Scientist: What is the target, and where does the binder sit?

Colleague: It is the ferric uptake regulation protein of Pseudomonadota, an iron-responsive regulator of gene expression. The site is a largely helical surface bordered by strands and a loop. Nothing here is measured: structures and binding effects alike are computational predictions.

Scientist: The target sequence is MSSENTELRKAGLKVTLPRVKIFNILQTTSEDHHLSAEDVYRKLLESGDDVGLATVYRVLTQFEAAGLVLRHNFEGGHAVFEMAGEEHHDHMVCTETSKVIEFYDSVIEERQRAIAEEHGYDLVDHSLILYVKPRKN

The starting minibinder, our first parent, is PSVADYGDYMRNIAEQMGGSQREFDIAKAEFLRATAHIKYVPPTDAAIDRLLDRFIETFEAVLAR

In silico complex, binder last:
Amino acid sequence: MSSENTELRKAGLKVTLPRVKIFNILQTTSEDHHLSAEDVYRKLLESGDDVGLATVYRVLTQFEAAGLVLRHNFEGGHAVFEMAGEEHHDHMVCTETSKVIEFYDSVIEERQRAIAEEHGYDLVDHSLILYVKPRKN
Amino acid sequence: PSVADYGDYMRNIAEQMGGSQREFDIAKAEFLRATAHIKYVPPTDAAIDRLLDRFIETFEAVLAR
């Protein structure tokens, strides 16, 4: 199975071992799709992989430039990366834990479009980030 | 290429680490001064990454102030 190799080549990147390992980590993170460079580096260390932190930063920069990943610079933390996907979603960021939660709400989407139209514009794109904290019980 | 020619990587790293423009400017100036004796950085992954590891250390020190 070399789907990583195929995706890297499609993006115009030479296949190298560090790139494959980092791509795999981002691709296989199923419940929390948002990892910082330090998170990726930590996972590489846990796997016994000898990939330096500077290498991780550089590879993530290259992946972003090639369109393989999206970078998010949420307030109060390191940048986090997710695999570039086809489906739009918005984000919530927990200010206490830095946990990132994806969401989509059609009512919000329709209202944003309506606001642009009310001002004489067609909405082309948006980015919504909600900063939240756990509710007390 | 010179140390300064890798400035875009340094800037991107500083952004990933959550640093401000001011913190980046300070760290870059200090790093360029500390590495003034380095006249050539081979355009290989190993040499670039060794240089960037040193920049990360400099930037961490600035963030800790």

Is it true that threonine in place of the binder's Gly18, with tyrosine in place of Asp49, would leave binding unaffected?

Colleague: No, predicted binding drops sharply, and the mutant has no reliable placement on the target. Asp49, on binder helix 3, lies against the target's Ala54 and Thr55, hydrogen-bonds to Thr55 and forms a salt bridge with Arg58. Tyrosine is bulky and lacks that charge. Gly18, in a loop, only grazes target Gly77, but threonine could restrict the backbone, so either mutation may be responsible.

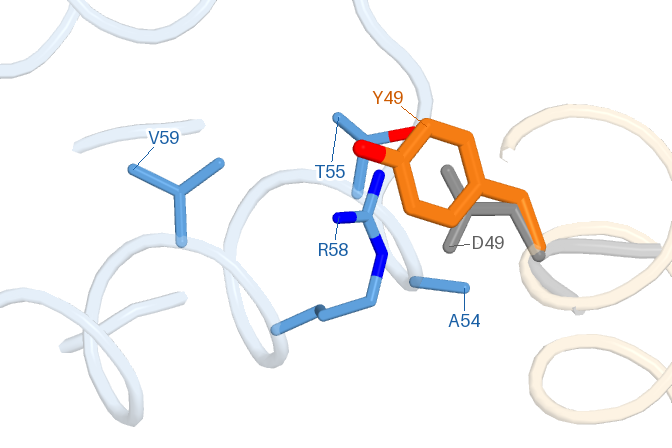
Tyrosine in place of Asp49 near target Ala54, Thr55 and Arg58, with the old side chain gray, the new one orange and target residues blue. Only one of the repeated predictions is pictured each time, with dashes for its possible hydrogen bonds; only those that persist from model to model count as bonds in the text.

Scientist: Does leucine in place of Tyr9, with alanine in place of Asp45, leave binding unchanged?

Colleague: No, computed binding goes far down, with no convincing complex. Tyr9 on helix 1 rests against target Arg58 and hydrogen-bonds to Gln62, while Asp45 on helix 3 pairs with Arg58's charge. Neither replacement has a polar side chain, so the pair probably loosens the hold on that arginine from both helices.

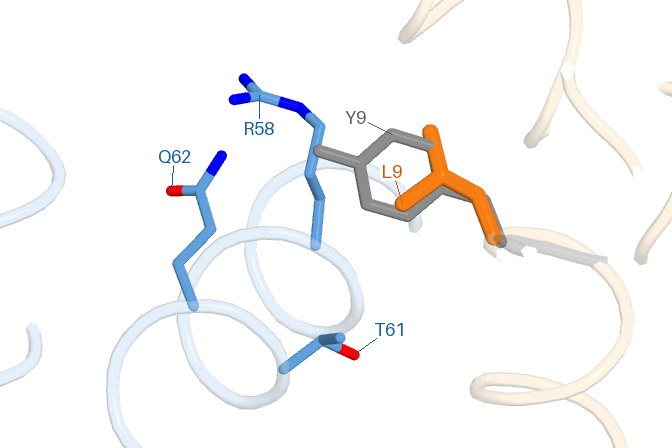
Leucine in place of Tyr9, near target Arg58, Thr61 and Gln62.

Scientist: Is it bad news to put alanine in place of Tyr9 and glutamine in place of both Asp49 and Leu52?

Colleague: Yes, very bad news in the prediction, which finds no dependable binding arrangement. The mutant gives up the ring and the negative charge beside target Arg58. Leu52, on helix 3, only brushes target Ala54, though a polar replacement might disturb the binder's own packing. Their effects cannot be separated.

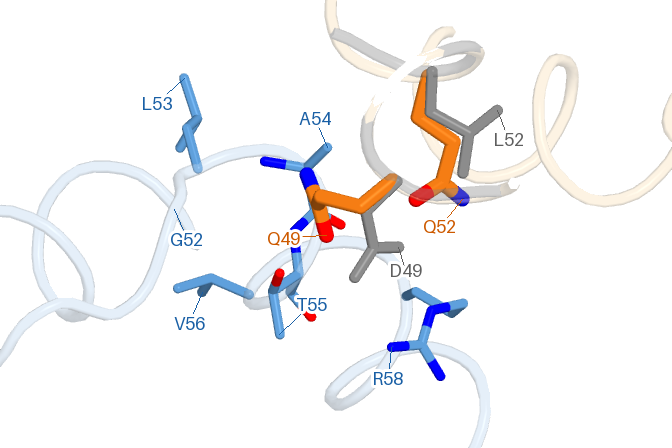
Glutamine in place of Asp49 and Leu52, near target Ala54, Thr55 and Arg58.

Scientist: Up, down or flat: how does phenylalanine in place of Ile56 affect binding?

Colleague: Far down, as modelled, and the binder's position becomes uncertain. Ile56 on helix 3 nestles against the target's Leu53, Ala54 and Tyr57. Phenylalanine is hydrophobic too, so the likely problem is fitting a large, flat ring into space suited to a compact, branched side chain.

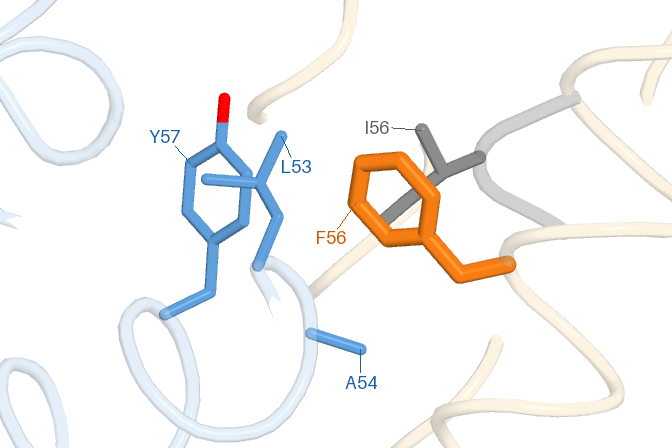
Phenylalanine in place of Ile56, near target Leu53, Ala54 and Tyr57.

Scientist: Should I expect arginine in place of Glu60 to boost binding?

Colleague: Yes, a boost is predicted, and this mutant becomes the parent. Glu60 on helix 3 has no lasting contact with the target, whereas arginine forms a salt bridge with target Glu38. Reversing the charge plausibly turns an unfavorable neighbor into a partner. Meanwhile, binder Ile48 takes over from Asp45 in packing against Arg58.

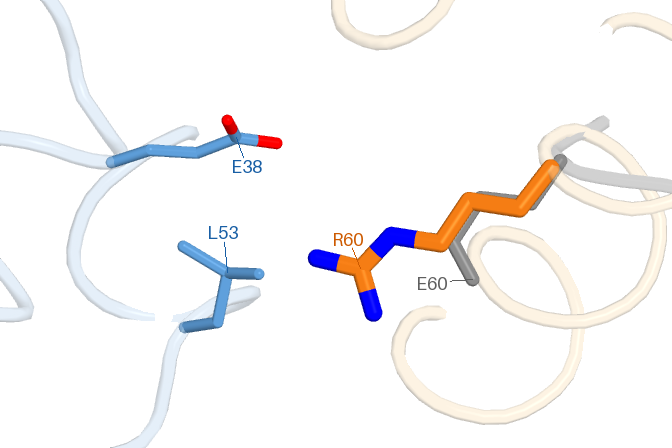
Arginine in place of Glu60, near target Glu38 and Leu53.

Scientist: Would binding be unaffected by aspartate in place of Met17, with phenylalanine in place of both Leu52 and Arg60?

Colleague: No, it is expected to drop steeply, without a credible docked structure. In this parent, Met17 on helix 1 touches target Tyr57 and Leu52 touches Arg58. Aspartate is a poor partner for an aromatic ring, phenylalanine at 52 adds bulk, and phenylalanine at 60 cannot keep the salt bridge to Glu38. Any of these could contribute.

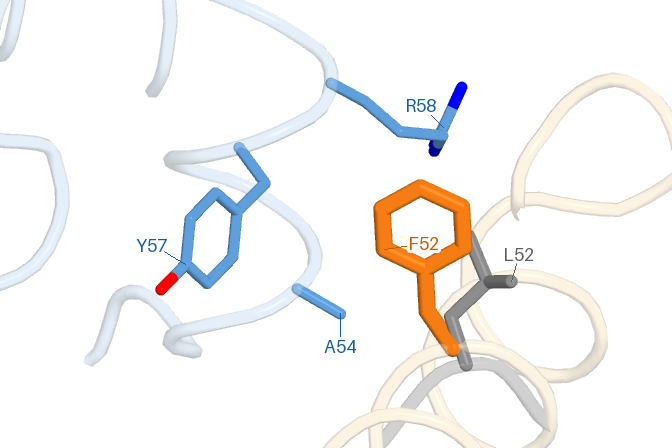
Phenylalanine in place of Leu52, near target Ala54, Tyr57 and Arg58.

Scientist: Does methionine in place of Gln16, with arginine in place of Leu63, leave binding unchanged?

Colleague: No, predicted binding goes up, and both mutations enter the parent. Gln16 on helix 1 hydrogen-bonds to target Thr61 and the backbone of Tyr57. Methionine gives up those bonds but still packs against Tyr57, Ala79 and Phe81, adds Arg71, and keeps the backbone hydrogen bond with Ala79. A flexible, nonpolar chain may suit these aromatic surroundings. Position 63 makes no steady target contact either way, but its share of the gain is unknown.

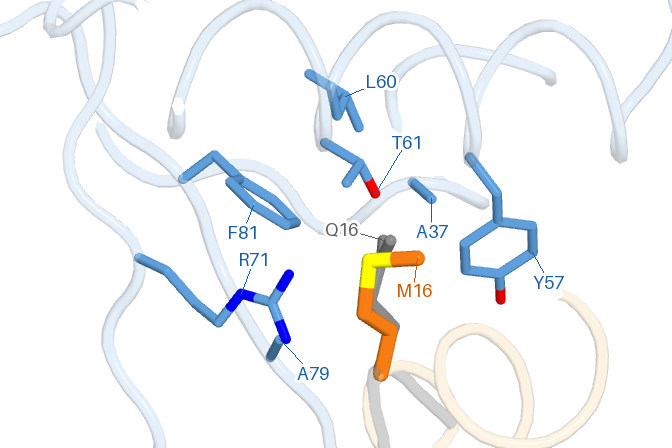
Methionine in place of Gln16, near target Tyr57, Arg71, Ala79 and Phe81.

Scientist: Is leucine in place of Met17, asparagine in place of Asp45 and glutamate in place of Asp49 bad news?

Colleague: Yes, the computed loss is large, and no trustworthy complex emerges. Each swap looks conservative, yet leucine puts a branched chain beside target Tyr57, asparagine removes a charge that pairs with Arg58, and glutamate lengthens the side chain serving Thr55 and Arg58. Together they may upset a close fit.

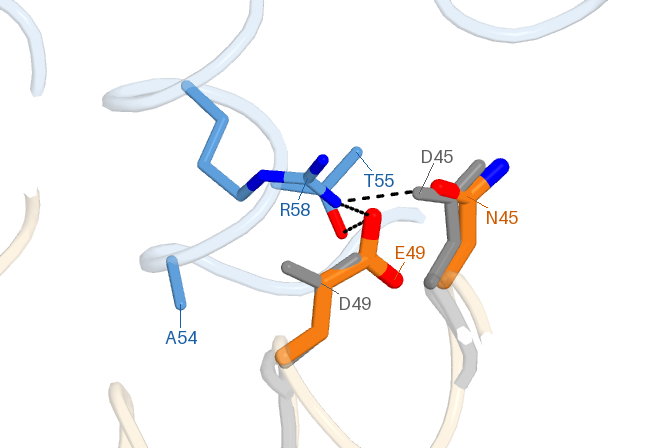
Glutamate in place of Asp49 and asparagine in place of Asp45, near target Ala54, Thr55 and Arg58.

Scientist: Up, down or flat for tryptophan in place of both Met16 and Ile56, with threonine in place of Asp49?

Colleague: Steeply down in the prediction, with no reliable placement. Met16 and Ile56 both lie against target Tyr57, where such large rings may crowd the interface. Threonine also forfeits the salt bridge from position 49 to Arg58, so bulk need not be the whole explanation.

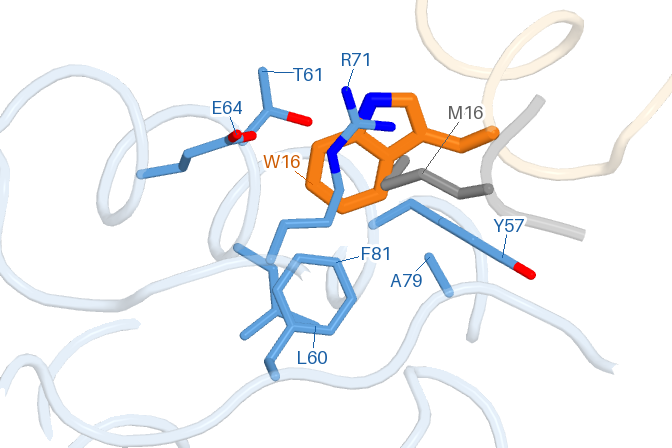
Tryptophan in place of Met16, near target Tyr57, Arg71, Ala79 and Phe81.

Scientist: Should I expect a boost from glycine in place of Asn12?

Colleague: No, expect a large decline. Asn12 on helix 1 hydrogen-bonds to target Thr61, while glycine makes no persistent contact. Other contacts shift: Met16 gains Thr61 but loses Arg71, and Asp45 packs against Arg58 as Ile48 and Leu52 let go. Glycine also tends to destabilize helices, which may add to the cost.

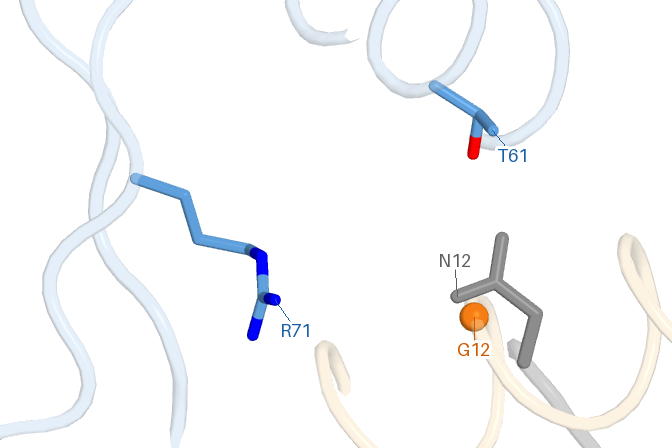
Glycine in place of Asn12, near target Thr61 and Arg71.

Scientist: Is it true that asparagine in place of Glu15, arginine in place of Met17 and alanine in place of Ile26 would leave binding unaffected?

Colleague: No, modelled binding rises, and all three pass into the parent. Glu15 on helix 1 has no steady contact by this stage, but asparagine hydrogen-bonds to target Arg71 and Asn73. Arg17 retains methionine's packing against Tyr57, adds a hydrogen bond to it and forms a salt bridge with Glu38. Its long stem and charged tip seem suited to that mixed surface.

Position 26, on helix 2, stays off the interface. Elsewhere, Tyr9 gains contacts with Thr61 and Gln62, Met16 trades packing on Ala79 for Leu60, and Asn12 loses its bond to Thr61. The credit belongs to the set.

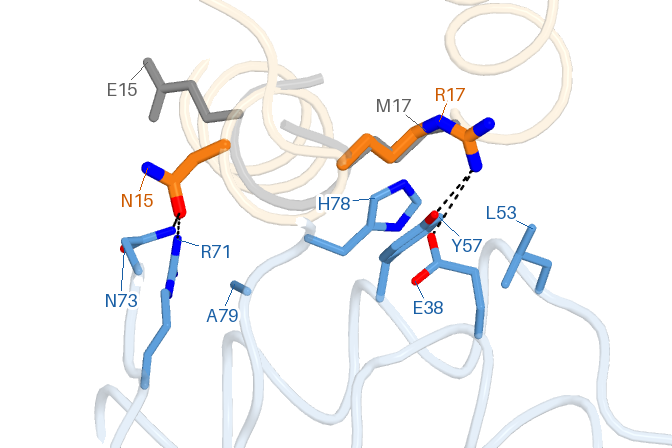
Arginine in place of Met17 and asparagine in place of Glu15, near target Glu38, Tyr57, Arg71 and Asn73.

Scientist: Does glutamate in place of Tyr9, with threonine in place of Ser20, leave binding unchanged?

Colleague: No, predicted binding goes down. Tyr9 lies against target Arg58 and Thr61 and hydrogen-bonds to Gln62. Glutamate keeps none of this, even with a positive arginine nearby, which suggests the ring's shape matters. Loop position 20 has no steady contact before or after, though an indirect effect is possible.

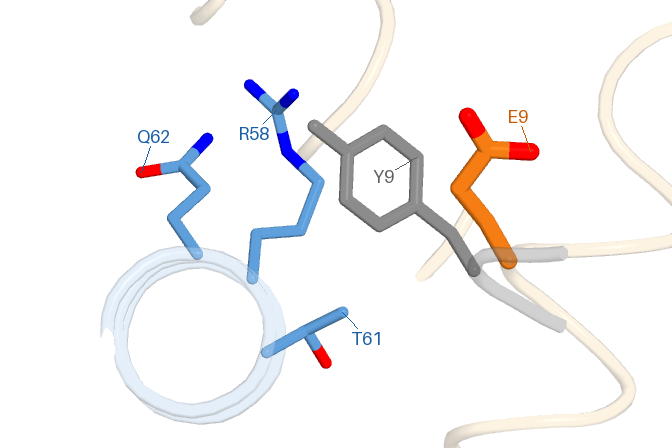
Glutamate in place of Tyr9, near target Arg58, Thr61 and Gln62.

Scientist: Is threonine in place of Asp49, on its own, bad news?

Colleague: Yes, predicted binding falls heavily, leaving no convincing complex. Threonine can hydrogen-bond, but cannot reproduce aspartate's salt bridge to target Arg58, and its branched shape may sit poorly against Ala54 and Thr55. This mutant isolates position 49 and suggests that being small and polar is not enough.

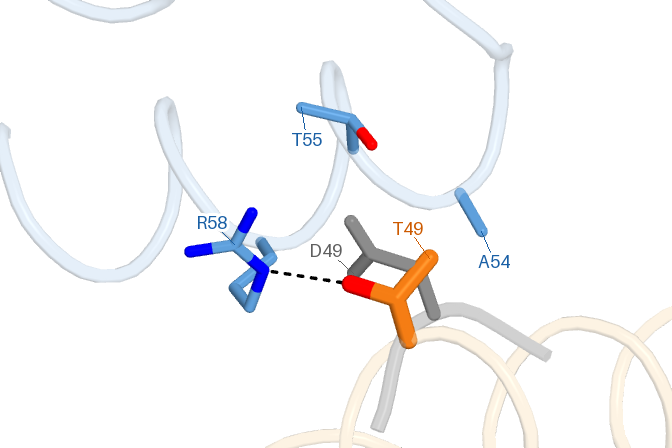
Threonine in place of Asp49, near target Ala54, Thr55 and Arg58.

Scientist: Up, down or flat with tyrosine in place of Arg17?

Colleague: Far down, by the computation. Tyrosine hydrogen-bonds to target Glu38 and Tyr57 and packs against both, as well as His78, so the contacts alone hardly explain the size of the drop. However, the salt bridge is gone, Tyr9 loses its bond to Gln62, and Met16 leaves Leu60. Helix 3 gains contacts, but perhaps the ring unsettles helix 1.

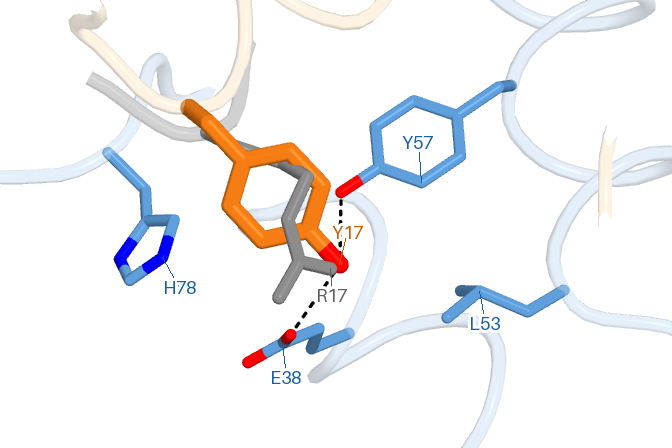
Tyrosine in place of Arg17, near target Glu38, Tyr57 and His78.

Scientist: Should I expect glutamate in place of Asp45 to boost binding?

Colleague: No, expect essentially no change, so the parent stays. Glutamate preserves the packing and salt bridge with target Arg58 and also pairs with target Arg19. That extra bridge brings no clear predicted benefit, possibly because ordering a longer side chain offsets it.

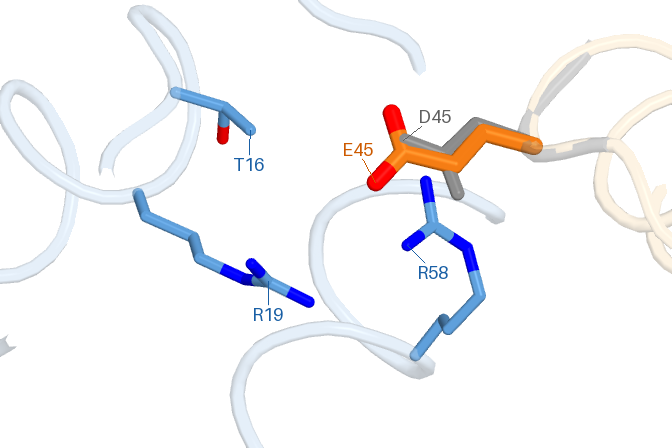
Glutamate in place of Asp45, near target Arg19 and Arg58.

Scientist: Would glutamate in place of Asn12, with leucine in place of Met16, leave binding unaffected?

Colleague: No, computed binding drops sharply, and the placement is unreliable. Asn12 now hydrogen-bonds to target Arg71, while Met16 fits among Tyr57, Leu60, Thr61, Arg71 and Phe81. Branched leucine may not follow methionine's path. Glutamate might seem a match for Arg71, but its separate effect is unknown.

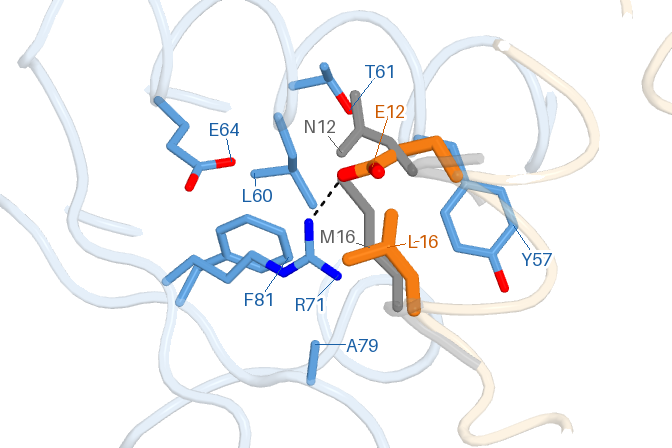
Leucine in place of Met16 and glutamate in place of Asn12, near target Tyr57, Thr61, Arg71 and Phe81.

Scientist: Does glutamine in place of Met16, with methionine in place of Ile56, leave binding unchanged?

Colleague: No, it goes far down in the prediction, with no dependable complex. Glutamine does occupy position 16 in the starting interface, which casts suspicion on losing Ile56's compact fit against target Ala54 and Tyr57. Still, the surroundings of position 16 have changed, so either mutation could matter.

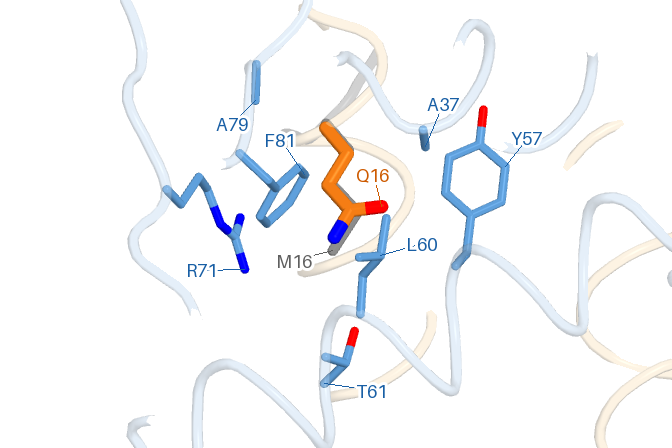
Glutamine in place of Met16, near target Tyr57, Leu60, Thr61 and Phe81.

Scientist: Which design comes out best overall?

Colleague: The parent carrying Asn15, Met16, Arg17, Ala26, Arg60 and Arg63. Its predicted binding is far better than the starting design's, with a confidently modelled interface. Its sequence is PSVADYGDYMRNIANMRGGSQREFDAAKAEFLRATAHIKYVPPTDAAIDRLLDRFIETFRAVRAR

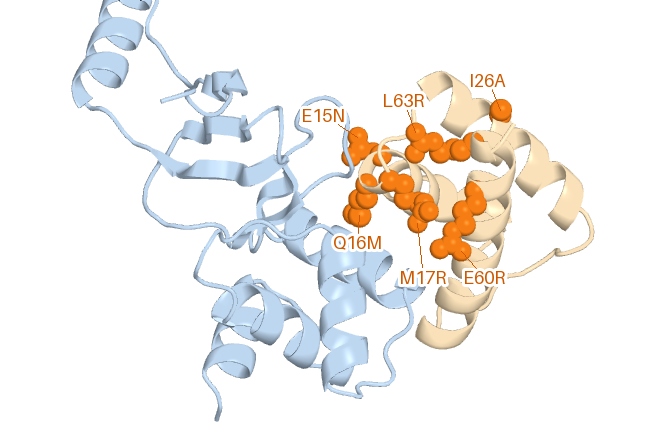
The final complex, with the target pale blue, the binder pale orange and side chains that differ from the start as orange spheres.

Scientist: What does this target want from a binder?

Colleague: The predictions favor nonpolar packing around the target's Tyr57, flanked by matched charges. Binder Ile13, flexible Met16 and compact Ile56 supply that packing. The target's Arg58 is served by Tyr9's ring, aspartate at 49 and either acidic residue at 45. Asparagines at 12 and 15 hydrogen-bond to target Arg71.

Near target Glu38, positive charge is favored. Arginine at 60 improves predicted binding on its own, although Arg17 holds that salt bridge in the final model.

The clearest things to avoid are glycine at 12, tyrosine at 17, threonine at 49 and phenylalanine at 56, each very costly by itself in the predictions. Replacing Tyr9, or putting leucine or tryptophan at 16, also looks risky, though that evidence comes only from combined mutations.